# Changing a nanobody against a helical HPt domain

The site on this HPt domain-containing protein from Thiocapsa posed a problem of mixed chemistry. Its largely helical surface set hydrophobic side chains and small alanines and serines among both acidic and basic residues, so a binder had to cover nonpolar surface while accommodating charges of either sign. The binder was a nanobody (VHH). All structures and outcomes here were predicted by a model, without any experimental check.

Target sequence: MSVSNHISNKQIIDERVLQDIRDLMEADFPGLVERFIVDAGSLLDEIEDALAQDDAGRVHRAAHTLKASSASLGASALSECAKAFETMGRSGHLDGAADQFATAREQYRLVTELLEQRLRDAHPNIPSQD

Starting nanobody: QVQLQESGGGLVQAGGSLRLSCAASGRTIDDYDMGWYRQAPGKERELVATIIWADMTYYADSVRGRFTIARDNAKNTVYLQMNSLNPEDTAVYYCNAAGLDDDSTEISSYWGQGTQVTVSS

Backbone model:
Amino acid sequence: MSVSNHISNKQIIDERVLQDIRDLMEADFPGLVERFIVDAGSLLDEIEDALAQDDAGRVHRAAHTLKASSASLGASALSECAKAFETMGRSGHLDGAADQFATAREQYRLVTELLEQRLRDAHPNIPSQD
Amino acid sequence: QVQLQESGGGLVQAGGSLRLSCAASGRTIDDYDMGWYRQAPGKERELVATIIWADMTYYADSVRGRFTIARDNAKNTVYLQMNSLNPEDTAVYYCNAAGLDDDSTEISSYWGQGTQVTVSS
């Protein structure tokens, strides 16, 4: 079922960027996607813990990597979320971070779902855990 | 916004080595996926090596085991160490940076002007 995109004018995945890296990576693309899902999930867990500990430096460092990995796959909205955390962590002003984190976790879920769908469509026999 | 300057190209005998450098200015390279591409006469530009988040690396099959990409964030520079060169490696080598700029909502791609590598038999 296609979800209405009225509320999500934000670009979950820039298909141009994703297609470009898929073309460049060829056979390595599925492994790159799988690595991203694990790494991005771990980075979000790190940000969550760092926020609970009021540790702006850890927020900054984890957010920086999440911004880069998301951008690499064209996950522009998630990368924007990570950029906001990077800015908060760099400045030491973590106000509003909890709302931003809920947004980032939702974007991660959406990105993961789309990426896994793209892998299933290209290789129908690839196992899925969703 | 990102300016990339390649250097280190030149003429080398088969079996030799070269190290290419790509110095970046304007932004820090740790914000970007960095890559080396090459274009031989009459051929399409092709990926040679890329270094992305967590310093994960990918190499074209034709160079795997012979070339090594590395980044030095302190010098804002990415390197391509090329060993066991053969004439088929002759090309213009280009540095690339791709990522989300701090002042943009779009993912950007930046290219250097290229450096010639010529491998004589």

Numbering runs sequentially along each chain, not by an antibody scheme. In the starting model, the binder's Trp53 in CDR2 lay against target Leu32, Phe36, Ser69, Ser72 and Leu73 and hydrogen-bonded to Asp39. Each mutant was built on the running best, initially this design, and compared with it.

## D101N/I107N

Both changes lay in CDR3, where Asp101 had a backbone hydrogen bond with target Lys83 and Ile107 rested on target Val17 and Ala71. The mutant underperformed in silico and was dropped. It had no reliable pose. A polar amide may have suited the nonpolar patch under position 107 poorly, but the two changes could not be separated.

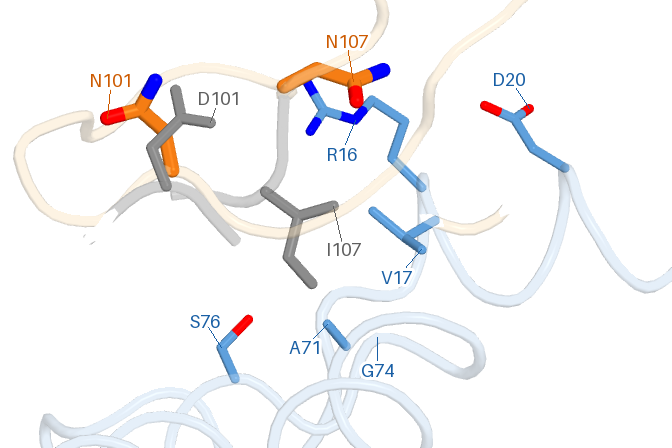
D101N/I107N laid onto the earlier design's pose near target Val17, Ala71 and Ser76, with old side chains gray, new ones orange and target residues blue. Dashes in these pictures mark polar contacts in a single prediction; the discussion ignores those that don't recur across predictions.

## L100I

Leu100 in CDR3 packed against target Ser79. Replacing it with its isomer was predicted to be harmful, and leucine stayed. Ile100 touched target Ala71 instead, while the binder's Tyr58 picked up target Leu32. Branching next to the backbone may have steered the side chain away from Ser79.

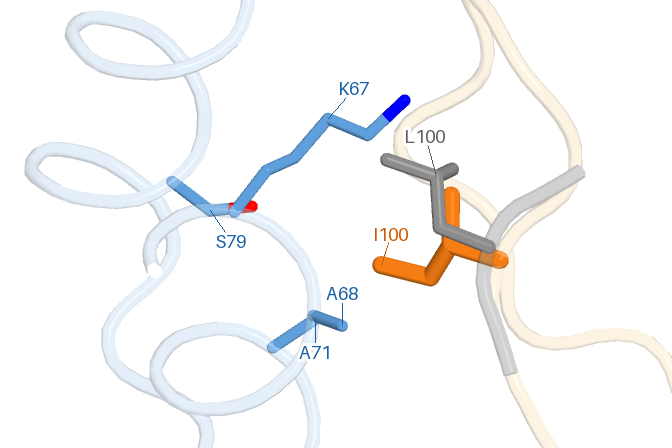
L100I with the old binder laid onto the new pose, near target Lys67, Ala68, Ala71 and Ser79.

## D30S

Asp30 in CDR1 only grazed target His64. The change to serine was expected to hurt badly and was rejected. The model could not place this mutant with confidence. So faint a contact did not explain the loss, though the carboxylate may have supported the loop's shape or complemented nearby positive charge.

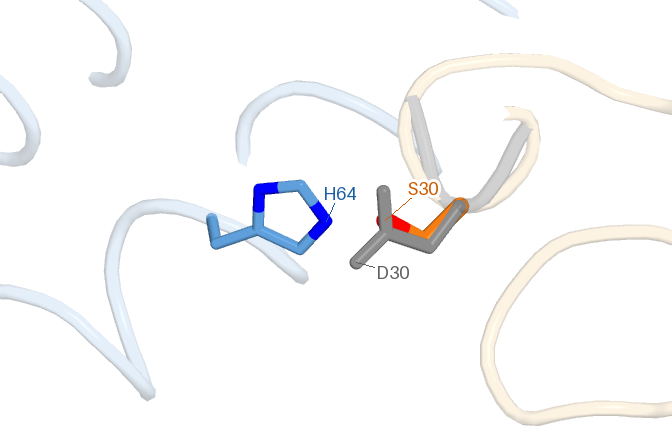
D30S laid onto the earlier design's pose, beside target His64.

## D31F/D101N

Asp31 in CDR1 formed a salt bridge with target Lys67, while lying near the like-charged Glu86, and Asp101 had its backbone bond to target Lys83. This mutant underperformed by a wide margin in silico and was discarded. No dependable pose emerged. Phenylalanine could not pair with lysine as a carboxylate does, a plausible cause, although D101N may have contributed.

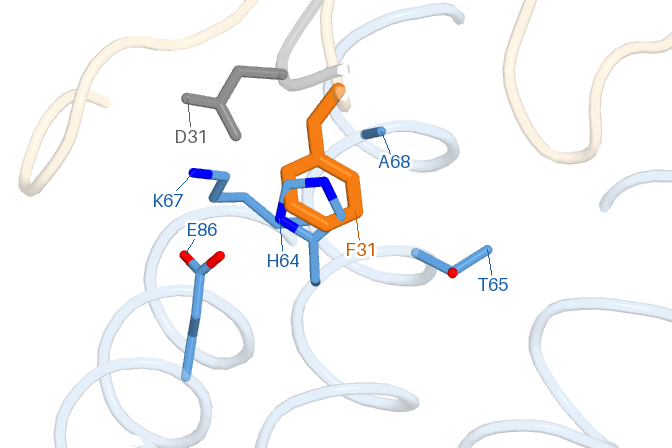
D31F laid onto the earlier design's pose, near target His64, Lys67 and Glu86.

## D31Q/M56W

Here glutamine replaced the Asp31 that paired with target Lys67, and tryptophan replaced CDR2 Met56, which lay along target Arg35. The pair was predicted to be very harmful, leaving the running best unchanged. Again the pose was uncertain. The missing charge, the bulky indole or both could have been responsible.

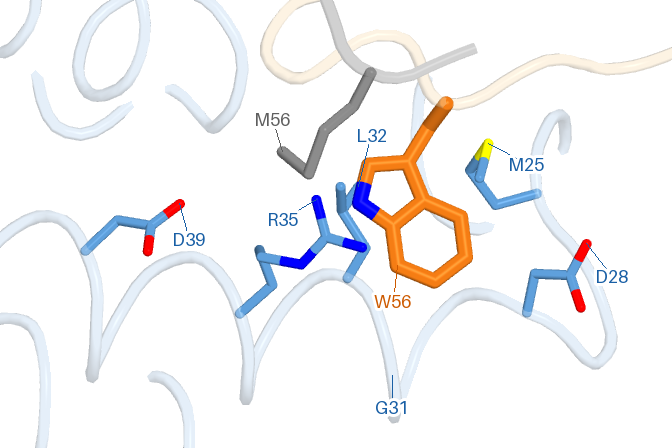
M56W near target Asp28, Leu32, Arg35 and Asp39.

## I52L

Ile52 in CDR2 made only marginal contact with target Leu32. The leucine mutant outperformed the starting design in silico and became the running best. Leu52 packed properly against Leu32, probably because moving the branch one carbon outward brought a methyl group within reach of that hydrophobic side chain.

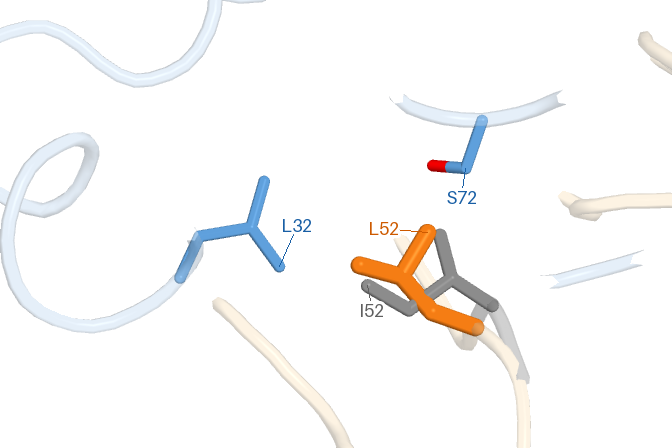
I52L beside target Leu32 and Ser72.

## M56I

Met56, the binder residue lying on target Arg35, was next changed alone. Isoleucine was predicted to be harmless but no improvement, so methionine was retained. Ile56 kept the Arg35 contact and added target Leu32. Either aliphatic side chain could apparently cover the arginine, and the extra contact brought no evident gain.

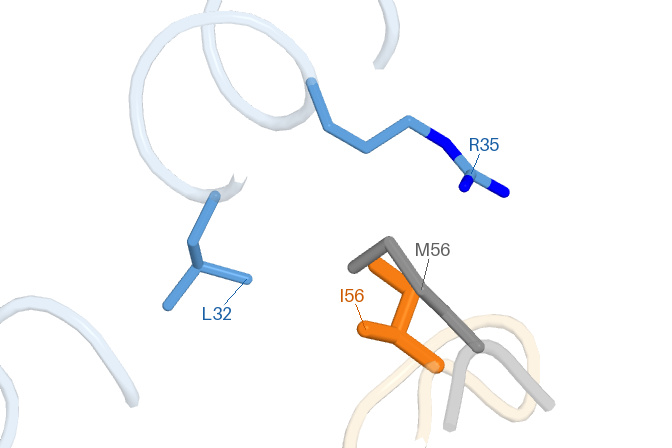
M56I beside target Leu32 and Arg35.

## D30W/L100V

In the running best, Asp30 had a backbone hydrogen bond with target His64, and Leu100 lay across target Ser79, Glu80 and Lys83. Together the changes were expected to hurt, and neither was kept. The pose shifted, with Trp30 against His64 and Val100 on target Lys67 and Ala68. The binder's Asp103 and Thr105 gained contacts around target Glu80 and Lys83, but the Asp31 salt bridge and the Asp101 backbone bond disappeared. Like isoleucine, the β-branched valine left Ser79, although its share of the loss was not isolated.

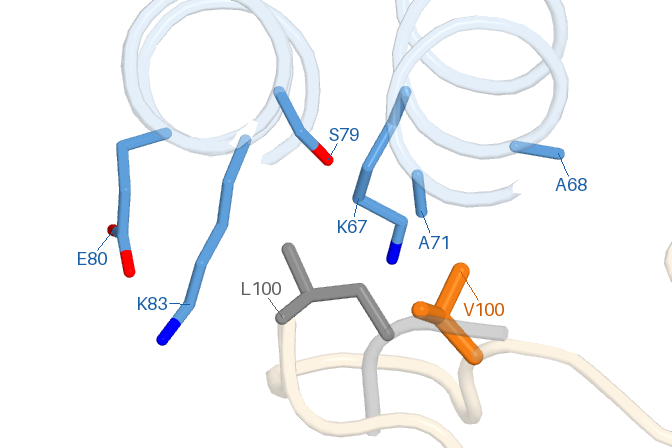
L100V among target Lys67, Ala68, Ser79, Glu80 and Lys83.

## T50I/Y58M

In CDR2, Thr50 brushed target Met25, and Tyr58 covered target Met25 and Asp28. The mutant performed about as well as the running best in silico and was not adopted. Met58 kept both contacts and Ile50 lightly touched target Leu24 and Met25, while Leu52 lost its packing on target Leu32. An aromatic ring thus seemed dispensable at position 58, at least alongside Ile50.

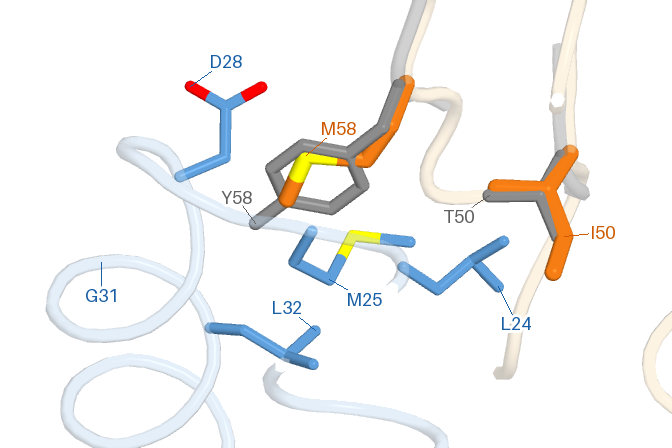
T50I/Y58M near target Leu24, Met25, Asp28 and Leu32.

## D101L/D102N

Both CDR3 aspartates had backbone hydrogen bonds with target Lys83, and Asp102 also formed a salt bridge with target Lys67, close to Glu86. Neutralizing the two was predicted to be harmful, so both remained. Neither new residue held a steady contact. The binder's Ser104 also lost its bond to Lys83, and Leu100 moved from target Ser79 to Ala71. The acids probably helped hold the loop against the lysines, though their separate roles were unresolved.

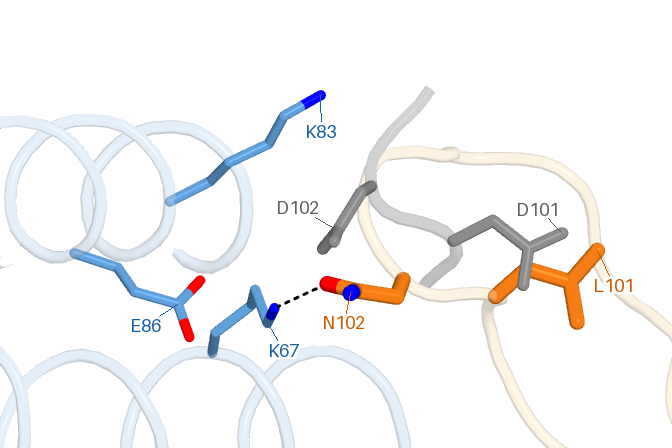
D101L/D102N near target Lys67, Lys83 and Glu86.

## D30R/Y58R

Arginines replaced Asp30, at target His64, and Tyr58, over target Met25 and Asp28. In silico the mutant fell far below the running best, which stood. In a shifted pose, Arg58 formed a salt bridge with target Glu26, bonded to the Leu24 backbone and packed on Leu24 and Met25, whereas Arg30 had no stable partner. The binder's Asp31 traded target Lys67 for Thr65, and Trp53 lost its bond to target Asp39. The new contacts apparently did not compensate for those displaced, but neither arginine could be blamed alone.

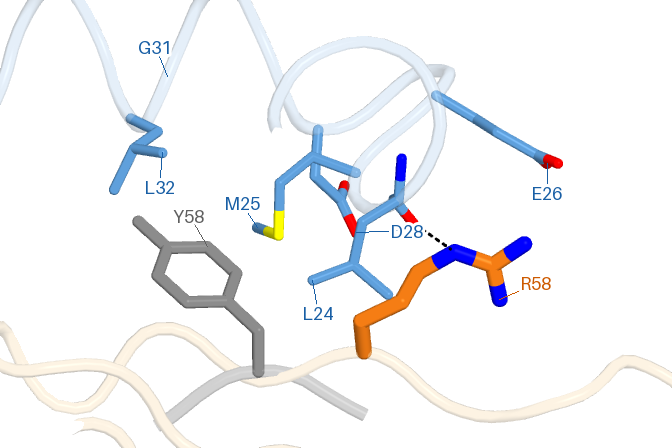
Y58R near target Leu24, Met25, Glu26 and Asp28.

## D31A

Asp31 at this stage hydrogen-bonded to target His64 as well as pairing with Lys67. Trimming it to alanine was expected to hurt severely, and the change was rejected. Ala31 made no lasting contact. Although the binder's Asp30 gained a hydrogen bond to His64, CDR3 lost the bridge from Asp102 to Lys67, the bond from Asp101 to Lys83 and the packing of Leu100 on Ser79. This single change suggested that Asp31 helped seat both loops.

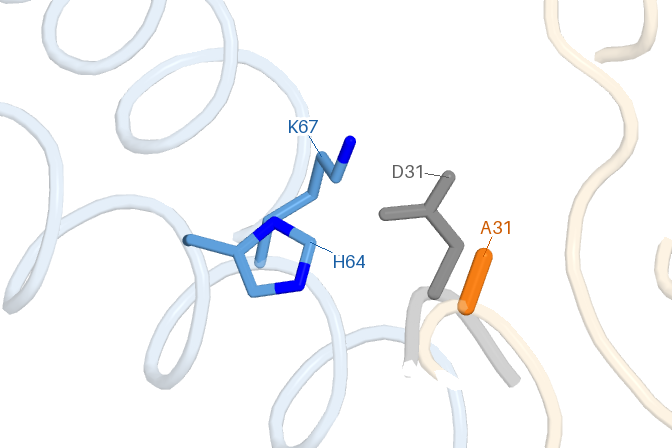
D31A beside target His64 and Lys67.

## D31K

Lysine reversed the charge of the binder's Asp31, the partner of target His64 and Lys67. It was predicted to be strongly harmful and was not carried forward. The mutant had no trustworthy pose. Repulsion from Lys67 was plausible, but neutral replacements had also fared very poorly, pointing to the lost carboxylate as the common cause.

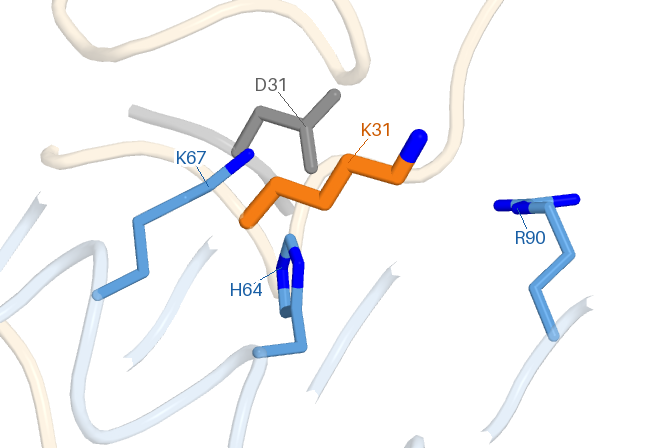
D31K near target His64, Lys67 and Arg90.

## A98L

Ala98 in CDR3 had no consistent contact with the target. Leucine there was predicted to be helpful and joined I52L in the running best. Leu98 just reached target Ala71. It may have filled space at the interface or supported the loop, but this light touch did not fully explain the gain.

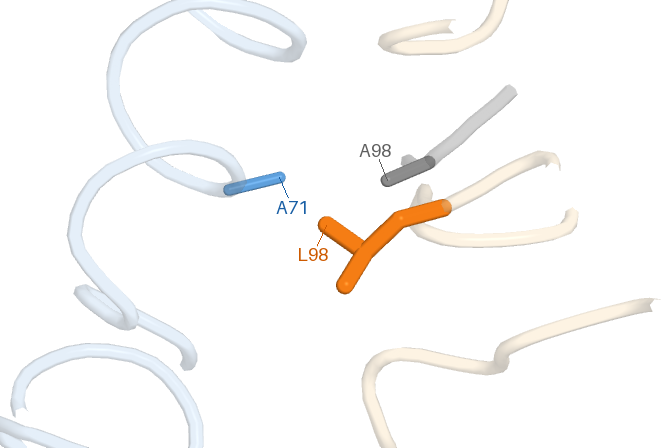
A98L beside target Ala71.

## D33T/I107L

Asp33 in CDR1 hydrogen-bonded to target Ser72, and Ile107 lay on target Val17, Ala71, Gly74 and Ser76. The mutant outperformed the running best in silico, and both changes were kept. Thr33 preserved the Ser72 bond without a charge. Leu107 retained all its predecessor's partners except Val17, which the binder's Leu98 now covered. Framework Tyr37 gained a hydrogen bond to target Asp20, while Ser104 lost its bond to target Lys83, and Asp102 no longer lay near target Glu86. Easier burial of a neutral residue or better fit between the leucines could have accounted for the gain, but neither change was tested alone.

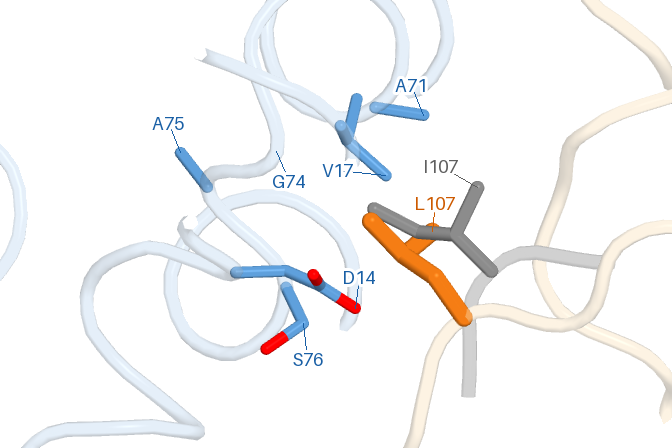
I107L near target Val17, Ala71, Gly74 and Ser76.

## The resulting design and what the predictions favored

The best design overall carried D33T/I52L/A98L/I107L. It far outperformed the start in silico, and its interface was predicted with confidence.

Final nanobody: QVQLQESGGGLVQAGGSLRLSCAASGRTIDDYTMGWYRQAPGKERELVATILWADMTYYADSVRGRFTIARDNAKNTVYLQMNSLNPEDTAVYYCNALGLDDDSTELSSYWGQGTQVTVSS

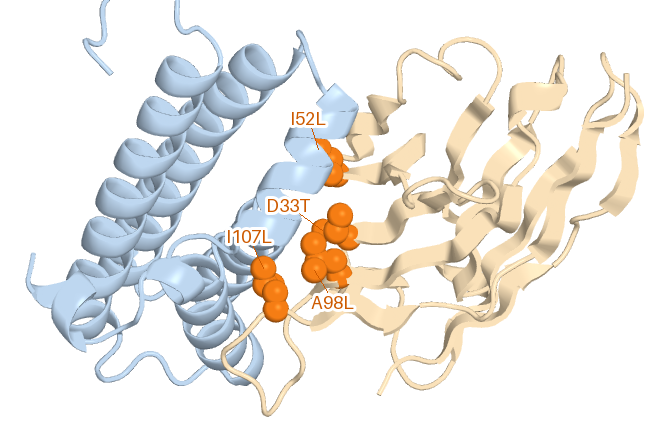
The final complex, with the target pale blue, the binder pale orange and side chains that differ from the start shown as orange spheres.

The predictions favored an acidic edge facing target His64, Lys67 and Lys83. The clearest preferences were for binder Asp31, paired with Lys67, and Asp30, beside His64. Asp101 and Asp102 were best kept as a pair near Lys83. At target Ser72, a neutral hydrogen-bonding threonine at binder position 33 sufficed.

Elsewhere they favored nonpolar side chains of the proper shape: binder Leu52 on target Ile21 and Leu32, Leu98 on Val17, Leu100 along Ser79 to Lys83, and Leu107 over Ala71, Gly74 and Ser76. The binder's Trp53, never varied, remained a central contact, and positions 56 and 58 tolerated some hydrophobic alternatives. The predictions argued against removing or reversing the acidic charges that face the target's basic edge, placing β-branched residues at binder position 100, and gaining new contacts at the cost of the Asp31 salt bridge.